# Engineering an antibody Fv against a glutaredoxin domain-containing protein

The target was a glutaredoxin domain-containing protein from a Chloroflexota bacterium.

Target sequence: MSKVLVYSTIDCGYSTKLMEELDSSGIDYEKINLSLYPKRWDEVTIHTDGQKISPVMINGDDVTIGYNGLGCVY

Starting Fv, with VH and VL each numbered sequentially: VH: QVQLVQSGAEVKKPGASVKVSCRASGYNIAKRGMHWVRQAPGQGLEWMGWSDPKEDNTNYTQKFQGRVTLTTDTSINTAYMELSRLRPDDTAVYYCARNLQQSHDNLYFDPWGQGTLVTVSS VL: QSVLTQPPSASGSPGQSVTISCTGTSNDGGRNNYVSWYQHHPGKAPKLMIYEVSKRASGVPDRFSGSKSGNTASLTVSGLQAEDEADYYCNSLTKGEGGVFGGGTKLTVL

Modelled complex:
Amino acid sequence: MSKVLVYSTIDCGYSTKLMEELDSSGIDYEKINLSLYPKRWDEVTIHTDGQKISPVMINGDDVTIGYNGLGCVY
Amino acid sequence: QVQLVQSGAEVKKPGASVKVSCRASGYNIAKRGMHWVRQAPGQGLEWMGWSDPKEDNTNYTQKFQGRVTLTTDTSINTAYMELSRLRPDDTAVYYCARNLQQSHDNLYFDPWGQGTLVTVSS
Amino acid sequence: QSVLTQPPSASGSPGQSVTISCTGTSNDGGRNNYVSWYQHHPGKAPKLMIYEVSKRASGVPDRFSGSKSGNTASLTVSGLQAEDEADYYCNSLTKGEGGVFGGGTKLTVL
Repeated sequence: MSKVLVYSTIDCGYSTKLMEELDSSGIDYEKINLSLYPKRWDEVTIHTDGQKISPVMINGDDVTIGYNGLGCVY
Repeated sequence: QVQLVQSGAEVKKPGASVKVSCRASGYNIAKRGMHWVRQAPGQGLEWMGWSDPKEDNTNYTQKFQGRVTLTTDTSINTAYMELSRLRPDDTAVYYCARNLQQSHDNLYFDPWGQGTLVTVSS
Repeated sequence: QSVLTQPPSASGSPGQSVTISCTGTSNDGGRNNYVSWYQHHPGKAPKLMIYEVSKRASGVPDRFSGSKSGNTASLTVSGLQAEDEADYYCNSLTKGEGGVFGGGTKLTVL
């Protein structure tokens, strides 16, 4: 069973809000901190037409870009 | 018990390089990140960078870009920090420290090596 | 460059409590769990005391506690003992710098 992945960056309010919502909903997820692992941006940009945007949530085949359509751009 | 044992003190001239080793026991060095931190005389702790060999991920602060190289030899469970083009203000105690947790979200330092004094003088 | 600001010194008598502040931690609205605290006796390796803001590392007495409010993290040492005399450093993740140490606080037990 695939685990929910949340790609985040430090100092991104939208990343924080997404994770707060997931936590309050009791949803298990693995955090991937792109500020610590910048090479892993490639796992995000394949879904965003090359745009470095945070957060991105991957749940199996479902990819959610941003929080309510908003994110931090790099 | 996890332990990090560093190489002995070094005396270098300006312009030389130094390579400090950090031998781990009690865990597989390939499974955790390794940090390098220094302390110059009368100064606080200064994080230099880290390497996570599992992820092939290495980051340095901008101050050390181009002068520091972090490598790992997993066959002897040893990490290395090499600092080139040494200056007198590189005189410091250099520490290795293991990243506490295997995660993609945080950096905490436990345990630390005993430190290696590098003295750079004419 | 990001800066974590600590007072350069703090002091207390045996049995008292002392709080050391660290300002300039991550500004994700106080939900950043990346703050850690290190004790450094000169001549020895630093030792992890507190991680994830408030969790004590293995073997650390419960008289050491950590907290955070906004951009300020705090280390509180209660029931001060002579062996607590050391330098204390906070560390946090900051934008663009990975791990950053505060300037350090020299704790003197009077």

All structures and effects were computed rather than measured, each outcome coming from a comparison of predicted interfaces.

## The VL loops near target I10 and D11

The first variant, VL T94→S, strengthened predicted binding and became the baseline, the design on which further edits were made. Threonine and serine at this CDR-L3 position both only grazed target I10, and VL R31 stopped packing against target E20. The contacts did not explain why removing a methyl group helped.

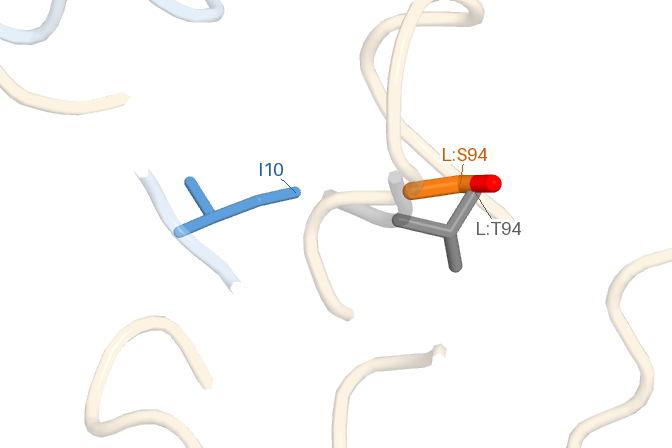
VL T94→S beside target I10, with the old side chain in gray, the new one in orange and target residues in blue. Dashes in these pictures mark polar contacts in a single prediction; a bond that most other predictions lack is treated as absent in the text.

With VL R31→K, computed binding went down. The CDR-L1 arginine had made only marginal contact with target D11. Lysine kept the positive charge, but the variant could not be placed reliably, so the cause remained uncertain. Arginine stayed.

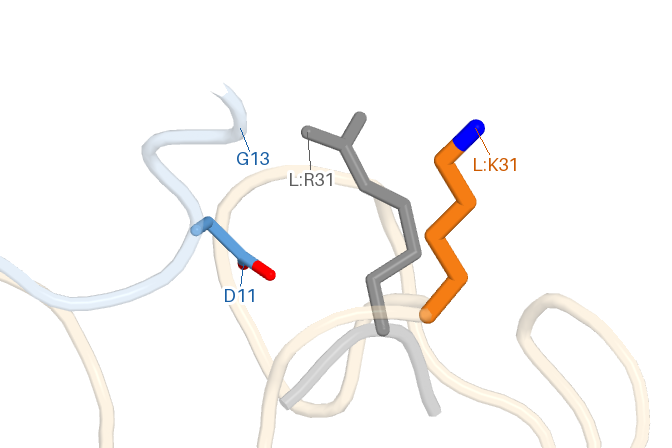
VL R31→K with target D11 and G13.

VL G30→V improved the modelled interface greatly and was carried forward. Neither residue held a lasting contact with the target, but the binding pose shifted. Nearby in CDR-L1, VL N32 now packed against target I10 and formed hydrogen bonds to the I10 backbone and to target T16. Valine allows fewer backbone conformations than glycine, so it may have held the loop in a more useful shape.

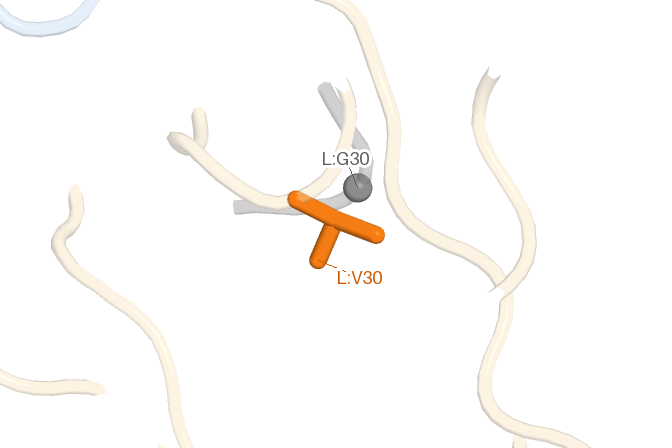
VL G30→V, with no target residue near enough to be drawn.

## The VH loops and CDR-L1

Combining VH N57→Q/H104→Y/F109→M with VL N32→F weakened predicted binding, and the set was dropped. In CDR-H2, glutamine still lay against target Y37 but lost asparagine's hydrogen bond to the target L36 backbone. In CDR-H3, tyrosine traded histidine's bond to target R40 for packing against target E30, while VH position 109 had no stable target contact either way.

Phenylalanine lost the hold of VL N32 on target I10 and T16. The bond from VL N33 to target E20 and the packing of VL K95 against I10 also disappeared. Lost hydrogen bonds were a plausible cause, but no single edit could be blamed.

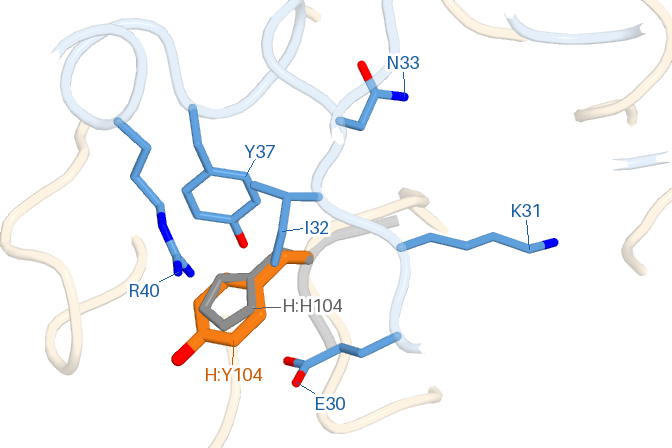
VH H104→Y with target E30, K31, I32, N33, Y37 and R40.

The variant carrying VH N57→M/D105→K/N106→E and VL N32→Y was less likely to bind, by the model, and was not kept. Methionine rested against target Y37 and K39 without bonding to the L36 backbone. VH K105 still packed against target K31 but lost the backbone hydrogen bond to target N33, while VH E106 gained a salt bridge to K31. VL Y32 spread across target I10, D11, C12 and G13, giving up asparagine's hydrogen bonds. The new contacts apparently did not repay those lost.

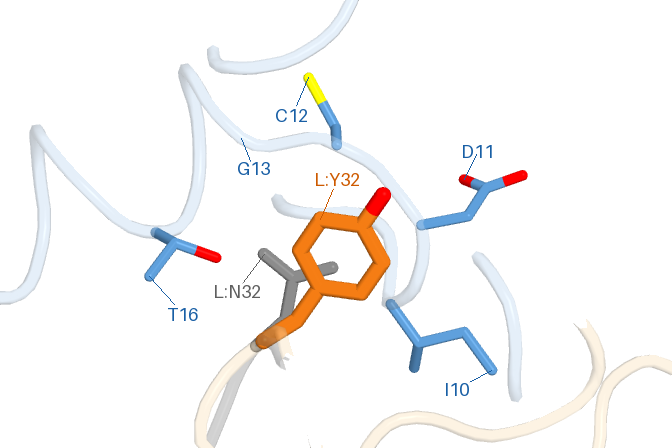
VL N32→Y with target I10, D11, C12, G13 and T16.

On its own, VH H104→Y left computed binding about the same, and the baseline kept histidine. Both rings packed against target I32 and Y37, and both residues made a backbone-to-backbone hydrogen bond with target N33. Losing the bond to target R40, along with the VL K95 contact with target I10, seemed to cost little.

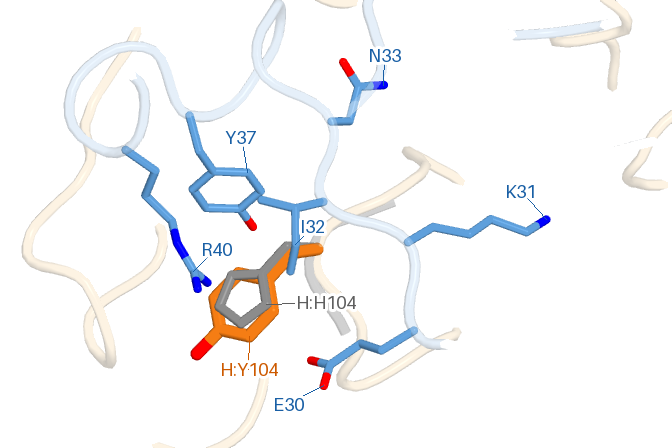
VH H104→Y among target E30, K31, I32, N33, Y37 and R40.

Together, VH G33→P/N57→Q/H104→Y and VL N32→M were predicted to destabilize the complex and were discarded. The CDR-H1 proline only brushed target Y37. Glutamine packed against target Y37 and K39 but lost the L36 backbone bond, tyrosine exchanged the R40 bond for contact with target E30, and methionine kept none of the contacts of VL N32.

VL R31 gained packing against target I10, while VH D105, VL N33 and VL K95 lost contacts with target N33, E20 and I10, respectively. Since tyrosine alone had been neutral, the other edits or their combination probably caused the decline.

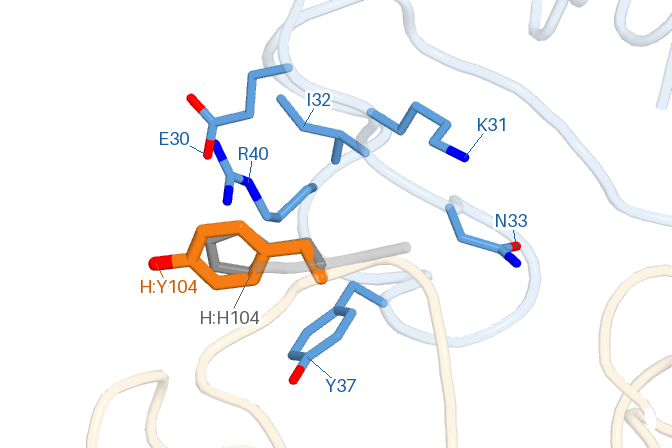
The VH H104→Y edit of this variant, with target E30, K31, I32, N33, Y37 and R40.

## Around target I10 and L36

After VL S94→W, the modelled interface deteriorated, so serine remained. Despite its size, tryptophan touched target I10 as lightly as serine had. VL N32 and VL Y34 lost their packing against I10, and VL N33 lost its bond to target E20, suggesting that the bulky ring disturbed CDR-L1.

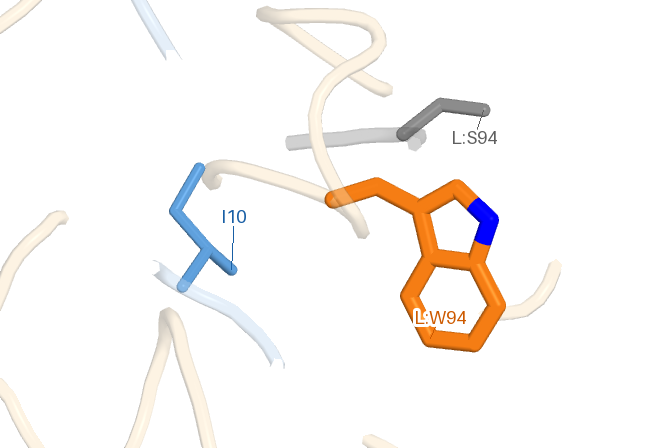
VL S94→W beside target I10.

VL L93→G made no appreciable difference to predicted binding and was not adopted. Leucine had packed against target I10 and L36, whereas glycine scarcely reached I10, and VL N32 and VL K95 also lost their packing there. However, VH W50 gained packing against L36, VH N59 bonded to the L36 backbone, and VH D105 bonded to target N33 through its side chain instead of its backbone. These adjustments may have offset the lost hydrophobic contact.

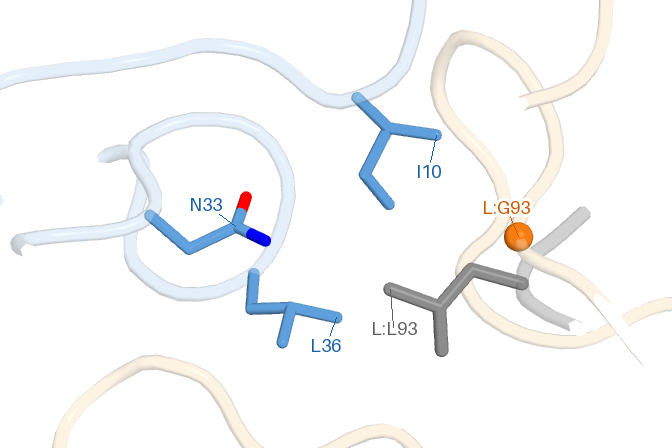
VL L93→G with target I10, N33 and L36.

VH N106→R lowered computed binding and was set aside. The CDR-H3 asparagine had only skimmed target L36, whereas arginine brought a positive charge close to target K31. Repulsion between them was the likely penalty.

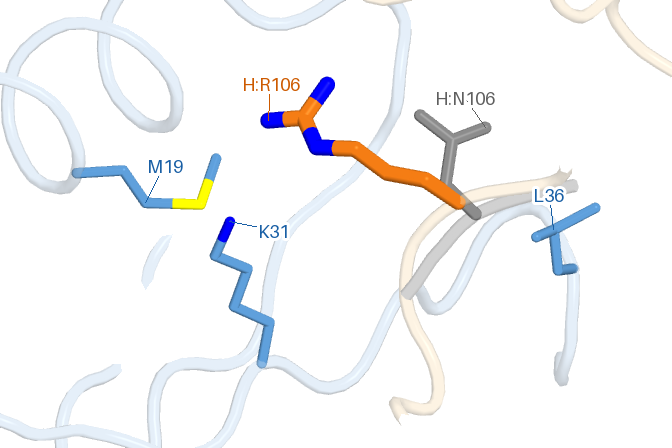
VH N106→R with target M19, K31 and L36.

With VL N32→F alone, predicted binding was far weaker, and asparagine was retained. Its small amide had hydrogen-bonded to target T16 and the I10 backbone while packing against both residues. Phenylalanine, whose ring cannot form those bonds, found no stable contact, and VL K95 also came away from I10. This isolated VL N32 as an important position.

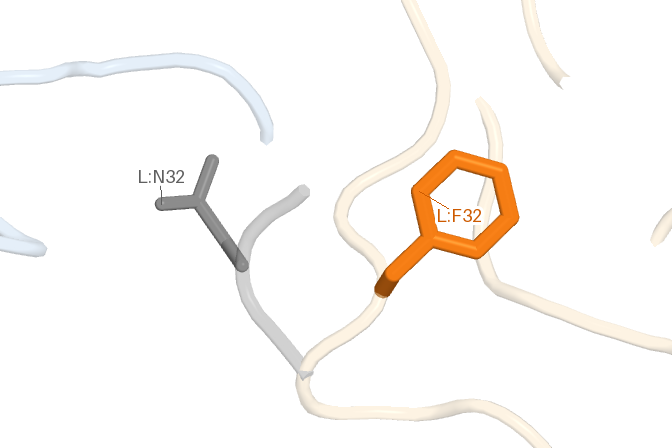
VL N32→F, with the old binder laid onto the new pose and no target residue near enough to be drawn.

## The target strand from E30 to N33 and its surroundings

The combination of VH A30→I/S103→T/F109→M and VL R31→D was predicted to stabilize the complex, and it became the baseline. VH position 103 grazed target Y37 before and after, and the other edited positions had no persistent target contact. Elsewhere, VL Y34 gained a hydrogen bond to target N33, VH H104 lost its bond to target R40, and VL K95 lost its packing against target I10. The benefit appeared indirect and could not be assigned to one edit.

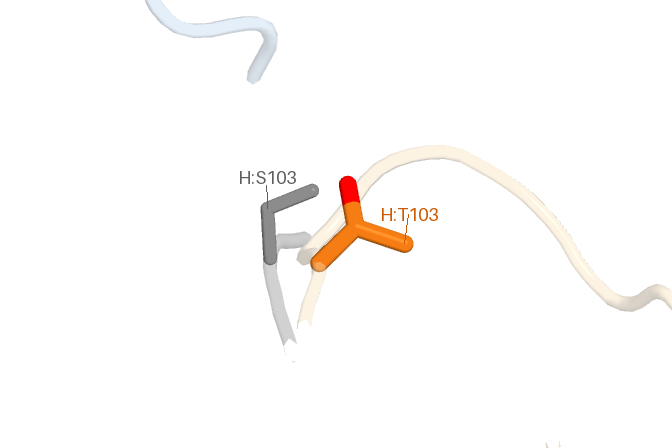
VH S103→T, with no target residue near enough to be drawn.

VL Y34→V made the design much less likely to bind, by the model, so tyrosine stayed. It had packed against target I10 and hydrogen-bonded to target N33, whereas valine made only a glancing contact with target K31. VL N32 also lost its packing against target T16. New contacts from VH W50 to target L36 and from VH H104 to target R40 did not compensate. Valine probably lacked the reach and polar tip needed to link the target's loop and strand.

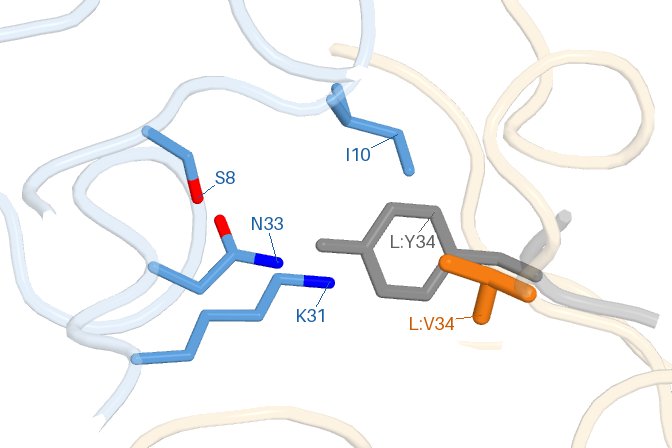
VL Y34→V with target S8, I10, K31 and N33.

For VH H104→F, computed binding went down, and histidine was kept. Phenylalanine preserved the packing against target I32 and Y37 and the backbone bond to target N33, and it added packing against R40. It lost the hydrogen bond that histidine made to target E30 in this baseline, and VL Y34 switched from target N33 to K31. Given the earlier tolerance of tyrosine, a ring with a polar group may better suit this charged neighborhood.

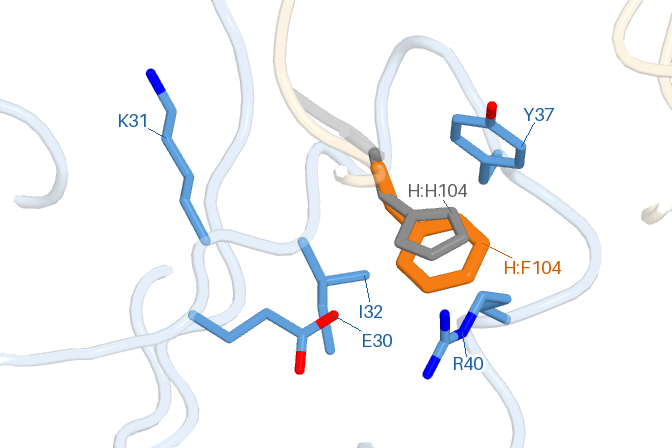
VH H104→F with target E30, K31, I32, Y37 and R40.

## Target L36 and Y37, and the helix bearing E20

VH W50→L weakened predicted binding and was not carried forward. The broad CDR-H2 tryptophan had rested against target Y37, which leucine hardly reached. VH E55 gained a salt bridge to target R40 and VH N59 a bond to the target L36 backbone, but VH D105 and VL Y34 lost their bonds to target N33. The aromatic packing may therefore have supported neighboring contacts as well.

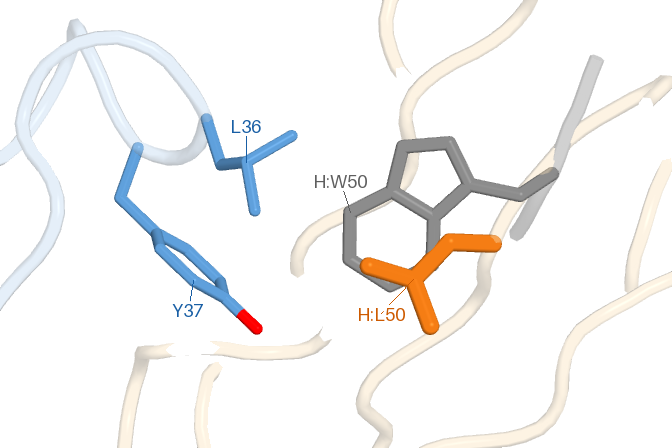
VH W50→L with target L36 and Y37.

VL N33→D was predicted to destabilize the complex, leaving the baseline unchanged. Asparagine had hydrogen-bonded to target E20, whereas aspartate held no lasting contact, and VL N32 lost its packing against target T16. Although similar in shape, aspartate lacks the amide's hydrogen bond donor and was probably repelled by the glutamate.

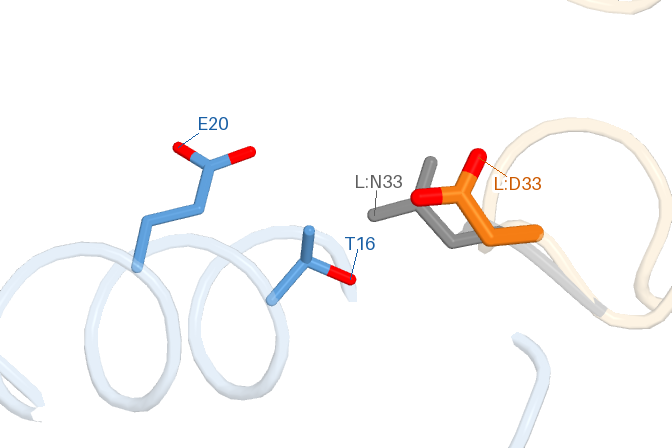
VL N33→D with target T16 and E20.

With VH L107→I, the modelled interface deteriorated, and leucine remained. Its packing against target L36 dwindled to a light touch, perhaps because isoleucine branches closer to the backbone. VH E55 and VH H104 gained polar contacts with target R40, and VH D105 swapped its backbone bond to target N33 for a side-chain bond, but VL Y34 lost its own bond to that residue.

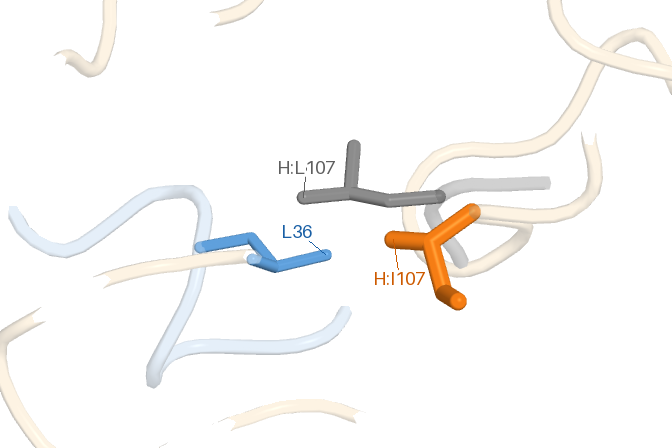
VH L107→I beside target L36.

When VH T103→S was joined with VL V30→G/D31→R/S94→V, computed binding fell sharply, and the set was rejected. VH position 103 and VL position 94 still only brushed target Y37 and I10, respectively, and VL position 30 still had no stable contact. VL R31 now packed against target E20, and VH H104, VL Y34 and VL K95 gained contacts with target R40, K31 and I10, respectively.

However, VL N32 lost its hydrogen bonds to target T16 and the I10 backbone, along with its packing against T16. Those bonds had appeared with VL V30, so the return to glycine was a plausible cause, although this variant did not isolate it.

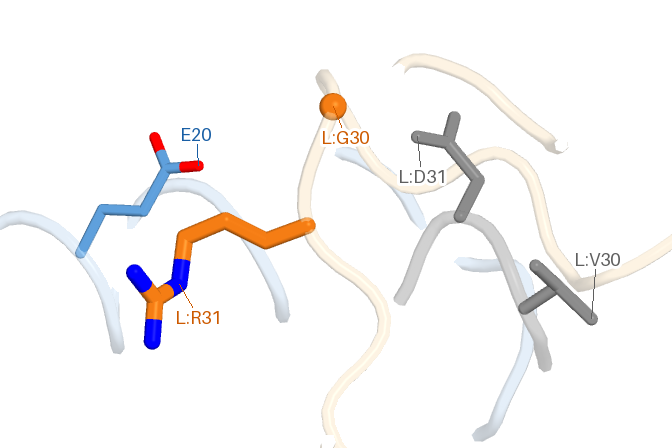
VL V30→G/D31→R with target E20, the old binder laid onto the new pose.

## The whole interface

The best design carried VH A30→I/S103→T/F109→M and VL G30→V/R31→D/T94→S. Its predicted binding was far stronger than that of the starting Fv, and its interface was modelled with moderate confidence.

Final Fv: VH: QVQLVQSGAEVKKPGASVKVSCRASGYNIIKRGMHWVRQAPGQGLEWMGWSDPKEDNTNYTQKFQGRVTLTTDTSINTAYMELSRLRPDDTAVYYCARNLQQTHDNLYMDPWGQGTLVTVSS VL: QSVLTQPPSASGSPGQSVTISCTGTSNDGVDNNYVSWYQHHPGKAPKLMIYEVSKRASGVPDRFSGSKSGNTASLTVSGLQAEDEADYYCNSLSKGEGGVFGGGTKLTVL

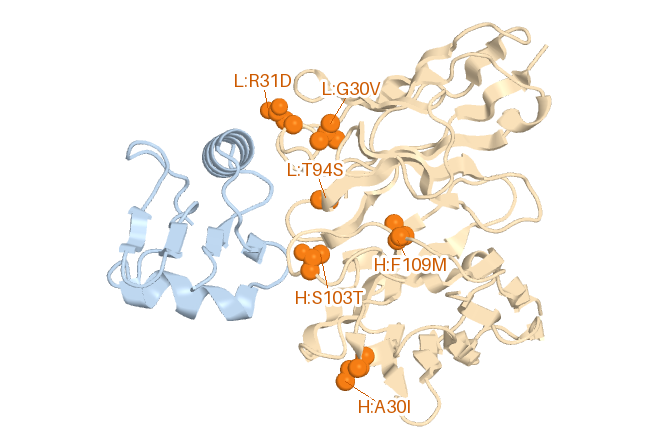
The final complex, with the target in pale blue, the binder in pale orange and side chains that differ from the start as orange spheres.

In VL, the predictions favored small amides at N32, for target T16 and the I10 backbone, and at N33, for target E20. They also favored a long aromatic side chain with a polar tip at VL Y34, spanning target I10 and N33. Valine at VL 30 and a small serine at VL 94 helped with little or no direct contact. VL L93 packed against target I10 and L36 but tolerated glycine.

In VH, they favored a large aromatic at W50 against target Y37, leucine at 107 against target L36, and a ring with a polar group at 104 against target I32 and Y37. VH N57 and D105 added polar contacts but were changed only in combinations. VH D52, E55 and D56, around target Y37 and K39, went untested, as did VL K95, which formed a salt bridge with target D11.

The predictions disfavored glycine at VL 30, large side chains at VL 32 or 94, smaller aliphatic replacements for VL Y34 or VH W50, a positive charge at VH 106 near target K31, and a negative charge at VL 33 near target E20.